The starting design was an antibody Fv directed against a bacterial HTH crp-type domain-containing protein, of which the sequence shown may be a single domain.

Target: MIGNLALLDVYARVARIIRDLAQKQGEPVDGGLLIKERPTQQEIAGLIGTSRETVSRALNDFTRRGLLEMQGKKILVRWGFLQKVEDAA

Starting design: VH: QVQLQESGPGLVKPSETLSLTCTVSGGSVSTRSWSWIRQPPGKGLEWIGYITRHDITSYNPSLKSRVTISVDTAKNQFSLNLNSVTAADTAVYYCARQGGYDPKTGVYIDSLDVWGQGTPVTVSS VL: DIVMTQSPLSLPVTPGEPASMSCRSSQSLLYSKGNNFLDWYLQKPGQSPQLLIYLASNRASGVSDRFSGSGSGTNFTLKISRVEAEDVGVYYCMQTFFSPFTFGPGTKVDIK

Modelled complex:
């Protein structure tokens, strides 16, 4: 169980959920993988065992740093985000 | 084959909105992503932002609160609005096409493979 | 923001000789095992920039095979195997791995 879902950093867990969604269902587009219809923030919070408010703060932080682009239910997950998540593993 | 042409006023007063339009010919505005770039006199290039074919926008944080990029599919154009301009916004403004799917590498790229000729904009009272 | 630096800022050249310039990024631009999201552009005097090299090493359509790009991660090189008069201008590197896209300050190539 080492180095996997046992991590306690909630932002890292949010990032891994986004990476996993992008890899499983993302459409390749300019700059990354497009998630056309994301889960709700409440659904993400349930998957990783945290509050919706914490998920919201994490997603806003990633967007502010230029790692994700969000509009409505769409998320463009940029290649740089995917690489940072991979590097942290 | 694809050509881009910027249009708009060359002179804008301080505190007003700069509005530029890029007309796409030889291709469809709806099939690619599009960027705006600017170059102050005698200086380097600064990326302003893009709009994707899925209507996702991304803006340079240095301009984010003042910038809007949009697409008009009926006119085959995309546009830049920059609010509350100052002398620091004096530059040549370029529109550019992003590269899309590259069959040579199998990768979707953001490279700016077609550029307009540029339109000079001066912000002056 | 990813900081891009270029060296040298001014590069005097002699026609017929090789030229080389470098670009560095403040973070790695390498995705997975393969692609570096680093472009090179040439802006000739009085013209718009034009794409020369994409993904660090691929020549854009119509670009002479005198131009080659190399490097990975944070260090990139553009080489001109035999400089011609038409190569005069400013060479910019740009990264597209992270938003905002950021350009280097440019290397100005002039005939000496």
């Amino acid at each position: 169980m080492i180095g996997n879902l046992a991590l306690l950093d909630v932002y890292a867990r949010v990032a891994r959920i986004i990476r996993d969604l992008a890899q499983k269902q993302g459409e390749p587009v300019d700059g990354g993988l497009l998630i056309k219809e994301r889960p709700t923030q409440q659904e993400i919070a349930g998957l990783i065992g945290t509050s919706r408010e914490t998920v919201s703060r994490a997603l806003n932080d990633f967007t502010r740093r230029g790692l994700l682009e969000m509009q409505g239910k769409k998320i463009l997950v940029r290649w740089g985000f995917l690489q940072k998540v991979e590097d942290a593993a | 084959q694809v050509q881009l042409q910027e249009s708009g006023p060359g002179l804008v007063k301080p505190s007003e909105t700069l509005s530029l339009t890029c007309t796409v010919s030889g291709g469809s505005v709806s099939t690619r992503s599009w960027s705006w770039i600017r170059q102050p006199p005698g200086k380097g290039l600064e990326w302003i932002g893009y709009i994707t074919r899925h209507d996702i926008t991304s803006y340079n944080p240095s301009l984010k609160s003042r910038v809007t990029i949009s697409v008009d599919t009926a006119k085959n154009q995309f546009s830049l609005n920059l609010n509350s301009v100052t002398a620091a916004d004096t530059a040549v403004y370029y529109c550019a096409r992003q590269g899309g799917y590259d069959p040579k590498t199998g990768v979707y790229i953001d490279s700016l493979d077609v550029w307009g000729q540029g339109t000079p904009v001066t912000v002056s009272s | 923001d990813i900081v891009m630096t270029q060296s040298p800022l001014s590069l005097p050249v002699t026609p017929g000789e090789p030229a080389s310039m470098s670009c560095r990024s403040s973070q790695s631009l390498l995705y997975s095992k393969g692609n570096n999201f680093l472009d090179w552009y040439l802006q000739k005097p009085g013209q718009s920039p034009q794409l020369l090299i994409y993904l660090a090493s691929n020549r854009a359509s119509g670009v002479s095979d005198r131009f080659s790009g190399s490097g990975s991660g944070t260090n990139f090189t553009l080489k001109i195997s035999r400089v011609e008069a038409e190569d005069v201008g400013v060479y910019y590197c740009m990264q597209t791995f992270f938003s905002p896209f950021t350009f280097g300050p440019g290397t100005k190539v002039d005939i000496k």

None of the designs was made or assayed; all structures and outcomes were computed. Binder residues carry the prefix H: (heavy chain) or L: (light chain), and unprefixed residues belong to the target. Numbering is sequential along each chain.

The heavy chain lay across the target's Asp30 loop and the strands bearing Leu34, Glu69 and Leu76. The light chain covered the helix running from Trp79 to Lys84, and both chains reached Arg78. Each variant was compared with the template, the best design up to that point.

## Variant 1

The variant combining H:Tyr101Asn and L:Thr96Ala had a far lower predicted affinity than the starting design. H:Tyr101, in CDR-H3, had only grazed Asp30, while L:Thr96, in CDR-L3, had formed a backbone hydrogen bond to Arg78. Neither new residue held a steady target contact. Such modest losses did not readily explain so large a drop, and the pair was discarded.

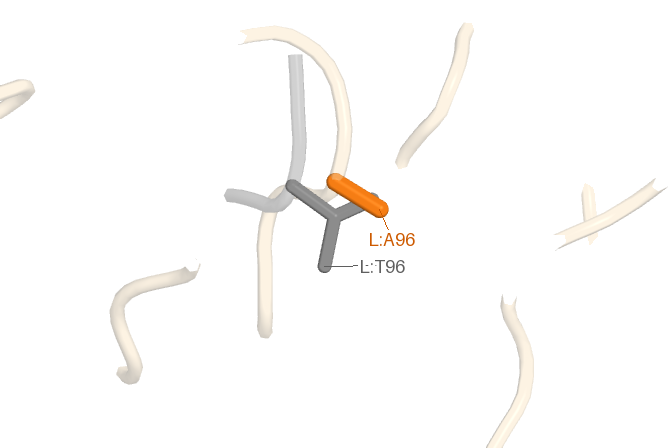
L:Thr96Ala, with the old side chain in gray and the new in orange; target residues, blue in the close-ups, were too distant to be drawn here. Only one of the repeated predictions is pictured each time, with dashes for its possible hydrogen bonds; only those that persist from model to model count as bonds in the text.

## Variant 2

Taken together, H:Ser33Asn and L:Tyr31Gly appeared to disfavor binding strongly in the prediction. H:Ser33, in CDR-H1, had hydrogen-bonded to Asp30, and L:Tyr31, in CDR-L1, had rested against Trp79 and Leu82. The variant could not be placed reliably on the target. Asparagine may have crowded Asp30, or glycine may have left the hydrophobic helix face uncovered.

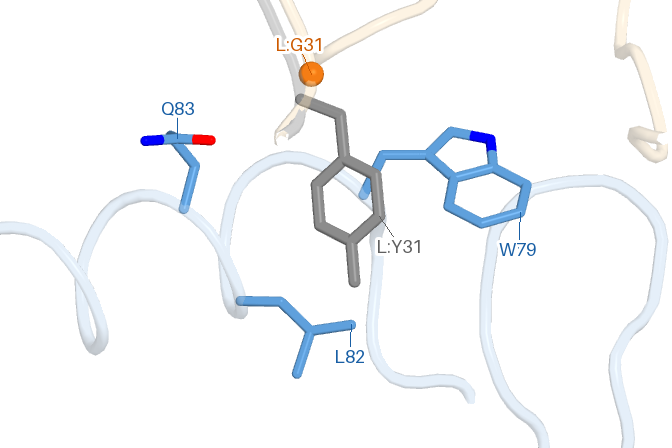
L:Tyr31Gly beside target Trp79, Leu82 and Gln83.

## Variant 3

After H:Ser33Pro, the computed affinity was far lower, and no dependable binding pose emerged. Proline lacks the hydroxyl that serine offered Asp30 and also constrains the backbone. Either effect could have been responsible, but this single replacement showed that the position was sensitive.

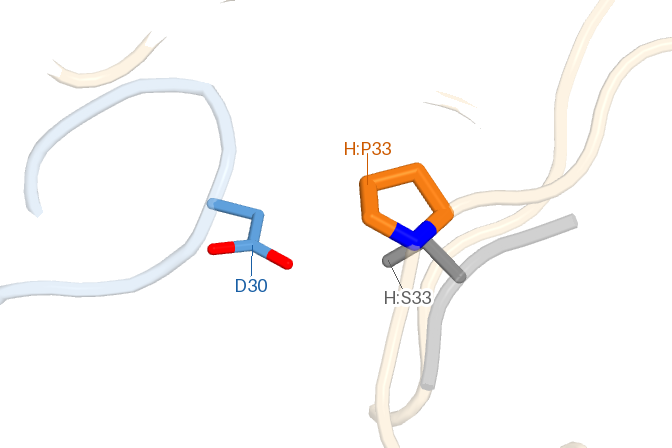
H:Ser33Pro beside target Asp30.

## Variant 4

With H:Asp110Ala in place, the binder was predicted to outbind the template. This CDR-H3 aspartate had formed a salt bridge with Arg78 and a hydrogen bond to the Gly31 backbone, but it also sat against the like-charged Asp30. Alanine kept only the packing on Asp30. H:Ser33 and H:Tyr50 gained contacts with that residue, while H:His54, H:Ile56 and H:Tyr108 lost some elsewhere. Relief of charge repulsion probably outweighed the lost salt bridge, and the variant became the template.

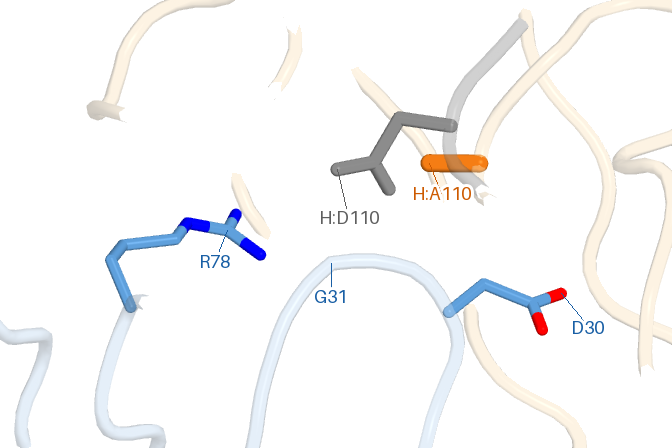
H:Asp110Ala among target Asp30, Gly31 and Arg78.

## Variant 5

The variant carrying L:Tyr31Phe and L:Phe97Tyr seemingly had a much lower modelled affinity than the template. L:Tyr31 had covered Trp79 and Leu82, and L:Phe97, in CDR-L3, had lain against Trp79, Gly80 and Gln83. Both positions stayed aromatic, one losing a hydroxyl and the other gaining one, yet the pose became uncertain. The helix face may leave little latitude for polar groups, although the former contacts did not establish a cause.

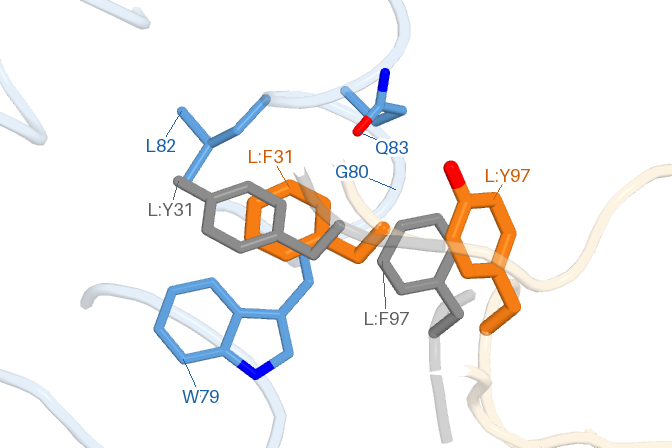
L:Phe97Tyr and L:Tyr31Phe against target Trp79, Gly80, Leu82 and Gln83.

## Variant 6

As a pair, H:Tyr50Asp and H:Ile109Leu appeared roughly neutral for predicted binding. H:Tyr50, in CDR-H2, had packed against Asp30 and Leu76 and hydrogen-bonded to Arg78 and the Asp30 backbone. Aspartate merely brushed Arg78, and CDR-H3 position 109 stayed at the fringe of Asp30. Attraction to Arg78, or contacts regained by H:His54 with Lys74 and H:Tyr108 with Val29, may have offset the losses. The template was retained.

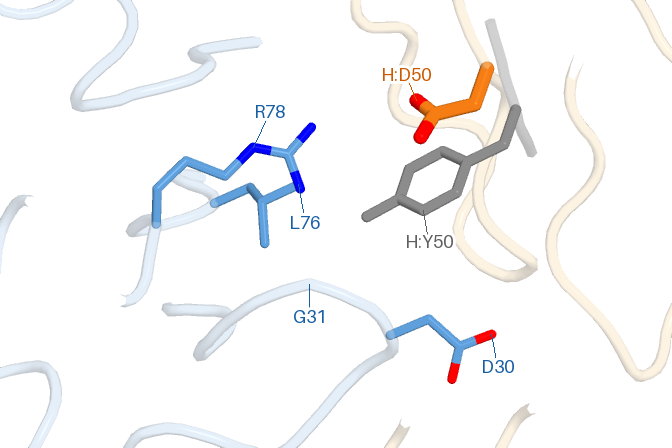
H:Tyr50Asp near target Asp30, Gly31, Leu76 and Arg78.

## Variant 7

After H:Ile109Leu and L:Phe97Met, the predicted affinity was higher. Leucine again made only marginal contact with Asp30. Methionine preserved the packing on Trp79, Gly80 and Gln83 and the backbone hydrogen bond with Gly80. Gln83 exchanged its bond to the L:Ser32 backbone for bonds to the backbones of L:Ser28 and L:Leu30, and H:Tyr108 regained Val29. Flexible methionine may have let the light chain settle more closely on the helix, though its effect was not isolated. Both replacements were carried forward.

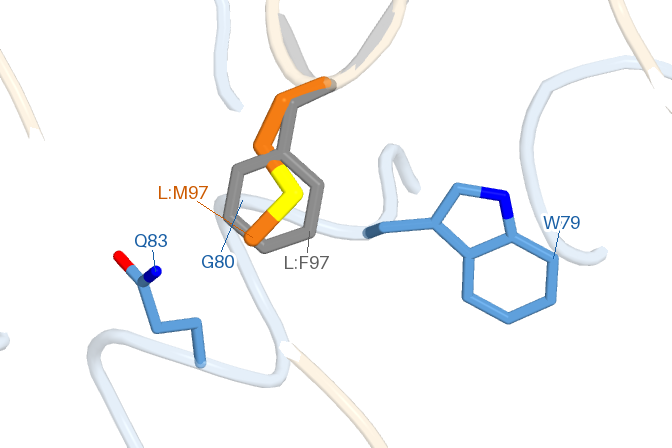
L:Phe97Met against target Trp79, Gly80 and Gln83.

## Variant 8

With L:Phe101Gln in place, the binder was expected to underperform the template. The CDR-L3 phenylalanine had packed against Arg78, which glutamine scarcely reached. H:Ser58 and L:Ser99 also lost their hydrogen bonds to Arg78, although the L:Thr96 backbone gained one. An aromatic ring suits the flat, charged end of arginine, and this one probably held Arg78 in position for its other partners.

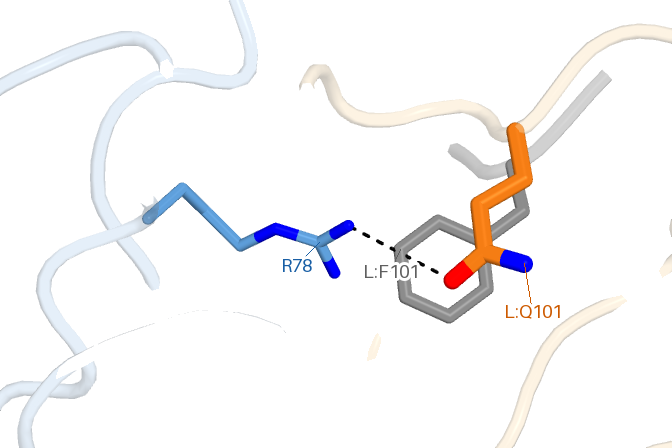
L:Phe101Gln beside target Arg78.

## Variant 9

The variant with H:Ser58His and L:Tyr31His had a computed affinity far below that of the template and lacked a credible pose. H:Ser58, in CDR-H2, had hydrogen-bonded to Glu69 and Arg78, where histidine may have been too bulky. At light-chain position 31, the smaller, more polar ring may have covered Trp79, Leu82 and Gln83 less well.

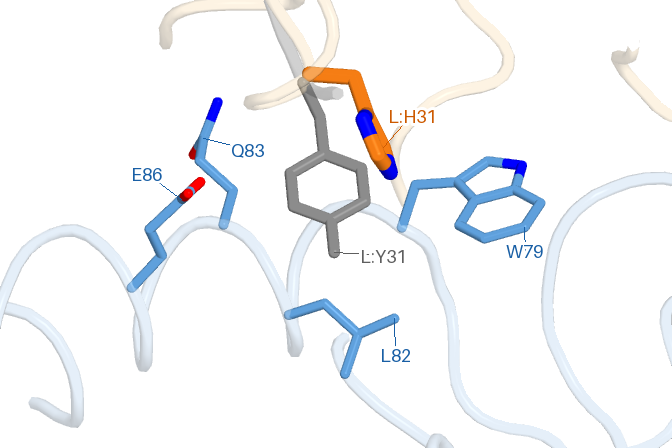
L:Tyr31His, laid onto the template's pose, near target Trp79, Leu82, Gln83 and Glu86.

## Variant 10

In combination, H:Ser58Asp and L:Tyr31Val were predicted to disfavor binding sharply, and the pose was again unresolved. Aspartate would have brought a negative charge beside Glu69, and valine lacked the reach of tyrosine across Trp79 and Leu82. Every replacement of L:Tyr31 had fared badly, but each came with another change, so its importance remained an inference.

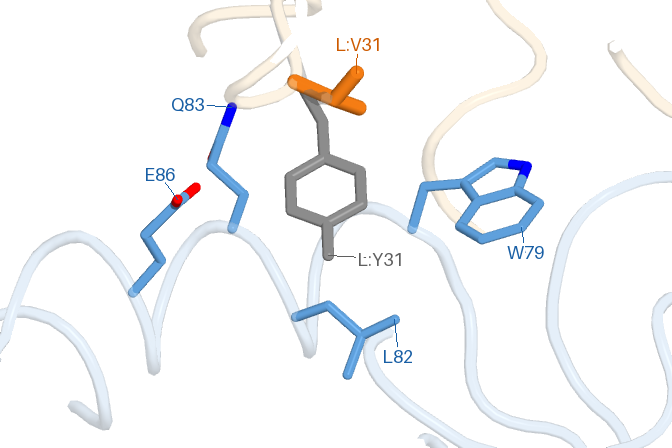
L:Tyr31Val, superimposed on the template's pose, near target Trp79, Leu82, Gln83 and Glu86.

## Variant 11

After H:Tyr50Gly and H:Ala110Arg, the modelled affinity was much lower, with no reliable placement on the target. Glycine removed the side chain that had bonded to Arg78 and the Asp30 backbone. Arginine might have complemented Asp30, but it put a long cation near Arg78, where alanine had only skimmed Asp30 and Gly31. Since variant 6 had tolerated the loss of H:Tyr50, crowding or repulsion from arginine was a plausible, unproven cause.

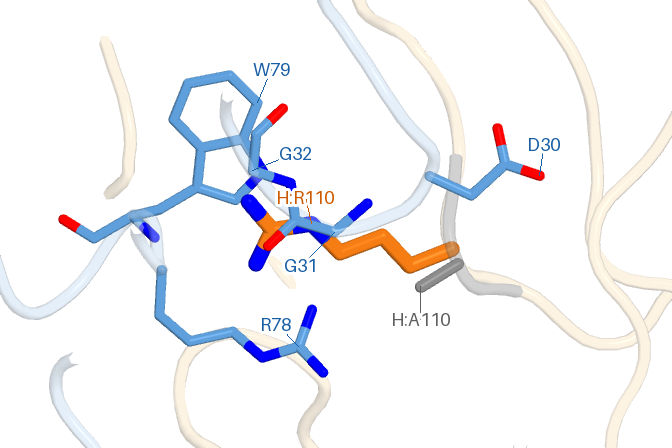
H:Ala110Arg, laid onto the template's pose, among target Asp30, Gly31, Gly32, Arg78 and Trp79.

## Variant 12

With L:Ser28Gly in place, the binder was predicted to roughly match the template. This CDR-L1 residue bonded to Gln83 through its backbone, and glycine did the same, which probably explained the tolerance. The replacement was not adopted.

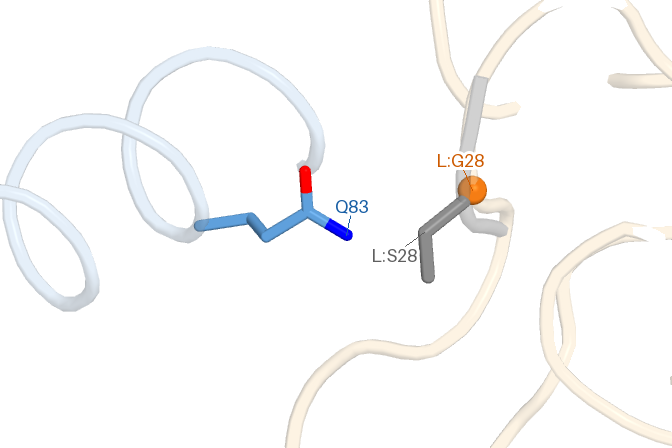
L:Ser28Gly beside target Gln83.

## Variant 13

The variant bearing H:Asp55Gly and H:Ile56Phe, both in CDR-H2, seemingly had a higher computed affinity than the template. Position 55 barely met Gln71 before or after. Isoleucine had packed against Leu34, Gln71, Lys74 and Leu76, and phenylalanine extended that coverage to Glu69 and Met70. The broad ring probably suited this surface of leucines and long side chains, while glycine may have eased the loop's turn. Their shares could not be separated, and both entered the template.

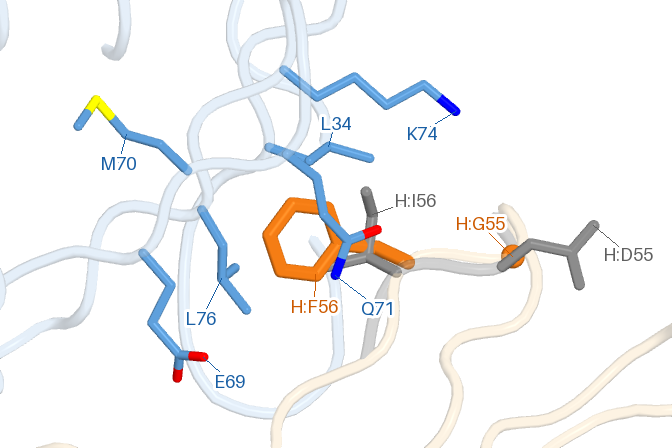
H:Ile56Phe and H:Asp55Gly near target Leu34, Glu69, Met70, Gln71, Lys74 and Leu76.

## Variant 14

Taken together, H:Phe56Met and H:Ala110Leu appeared strongly unfavorable for predicted binding. Methionine kept most of the ring's contacts but lost Leu34. Leucine pressed on Asp30 and Gly31, while H:Ser33 lost its packing on Asp30, and H:Tyr50 and H:Arg53 lost bonds to the Asp30 and Pro28 backbones. Despite gains elsewhere, this pattern suggested that bulk at position 110 pushed the heavy chain off that segment, though methionine may also have contributed.

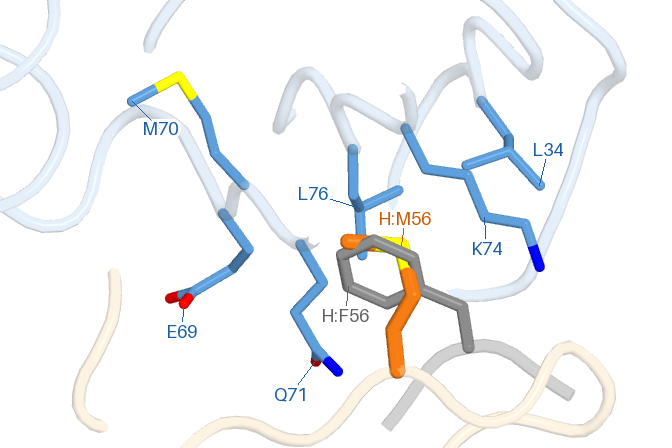
H:Phe56Met over target Leu34, Glu69, Met70, Gln71, Lys74 and Leu76.

## Variant 15

After H:Thr57Ile and L:Ser99Thr, the expected affinity was lower. In CDR-H2, isoleucine kept the backbone hydrogen bond to Gln71 but lacked the hydroxyl for the side-chain bond. In CDR-L3, threonine retained the bonds to Gly66 and Arg78 but lost the one to Glu69. L:Ser28 and L:Leu30 also released Gln83, which returned to L:Ser32. The thinner polar network probably accounted for the decline.

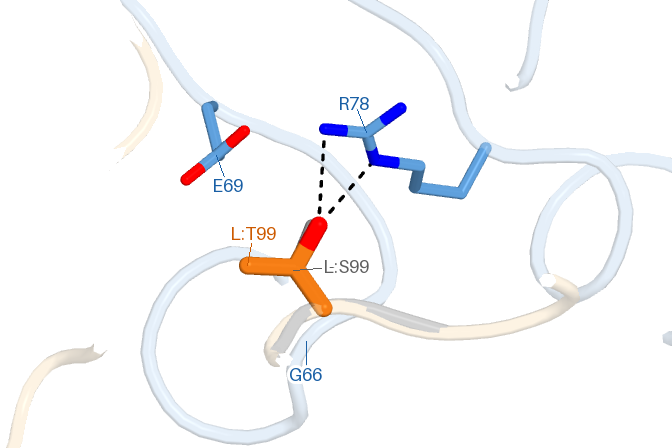
L:Ser99Thr among target Gly66, Glu69 and Arg78.

## Variant 16

With H:Arg53Gly and H:Gly100Ser in place, the binder was predicted to fall far short of the template. The CDR-H2 arginine had hydrogen-bonded to the Pro28 backbone, whereas glycine made no lasting contact. CDR-H3 position 100 remained marginal to Asp30, and H:Tyr108 and L:Ser28 lost contacts with Val29 and Gln83, respectively. Removing a positive anchor beside this acidic segment was a likely cause, but serine may also have distorted CDR-H3.

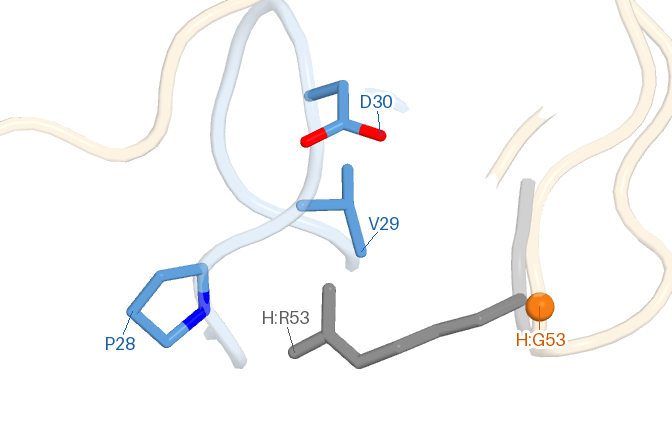
H:Arg53Gly near target Pro28, Val29 and Asp30.

## The resulting design

Variant 13 was the best overall, with a confidently modelled interface and far better predicted binding than the starting design. It carried H:Asp55Gly, H:Ile56Phe, H:Ile109Leu, H:Asp110Ala and L:Phe97Met.

Final design: VH: QVQLQESGPGLVKPSETLSLTCTVSGGSVSTRSWSWIRQPPGKGLEWIGYITRHGFTSYNPSLKSRVTISVDTAKNQFSLNLNSVTAADTAVYYCARQGGYDPKTGVYLASLDVWGQGTPVTVSS VL: DIVMTQSPLSLPVTPGEPASMSCRSSQSLLYSKGNNFLDWYLQKPGQSPQLLIYLASNRASGVSDRFSGSGSGTNFTLKISRVEAEDVGVYYCMQTMFSPFTFGPGTKVDIK

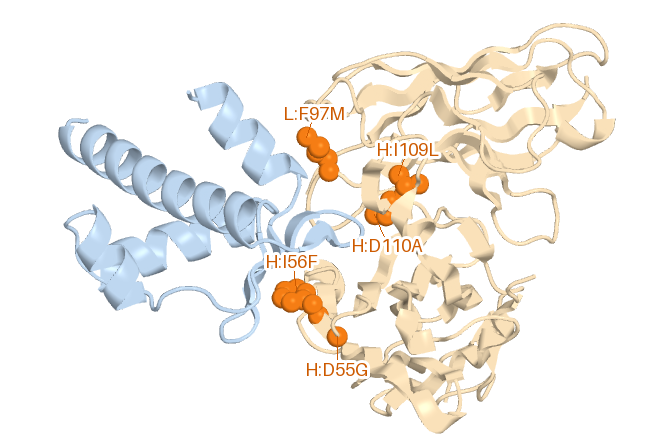
The whole final complex, with the target in pale blue, the binder in pale orange and the side chains that differ from the start as orange spheres.

Around Asp30, the predictions favored a small, uncharged residue at heavy-chain position 110, flanked by the hydrogen-bond donors H:Ser33 and H:Arg53. On the strand surface from Leu34 to Leu76, they favored a broad aromatic side chain, H:Phe56, with H:Thr57 bonding to Gln71. Arg78 was best served by the ring of L:Phe101 and the small hydroxyl side chains of H:Ser58 and L:Ser99, which also engaged Glu69. The Trp79 helix was best covered by L:Tyr31 and a flexible, hydrophobic L:Met97, alongside the untested L:Phe98.

The predictions argued against an acid at heavy-chain position 110, proline at H:Ser33 and loss of the ring beside Arg78. Less conclusively, because the changes came in pairs, they disfavored bulk at position 110 and replacement of L:Tyr31, H:Arg53 or the hydroxyl residues around Glu69 and Gln71.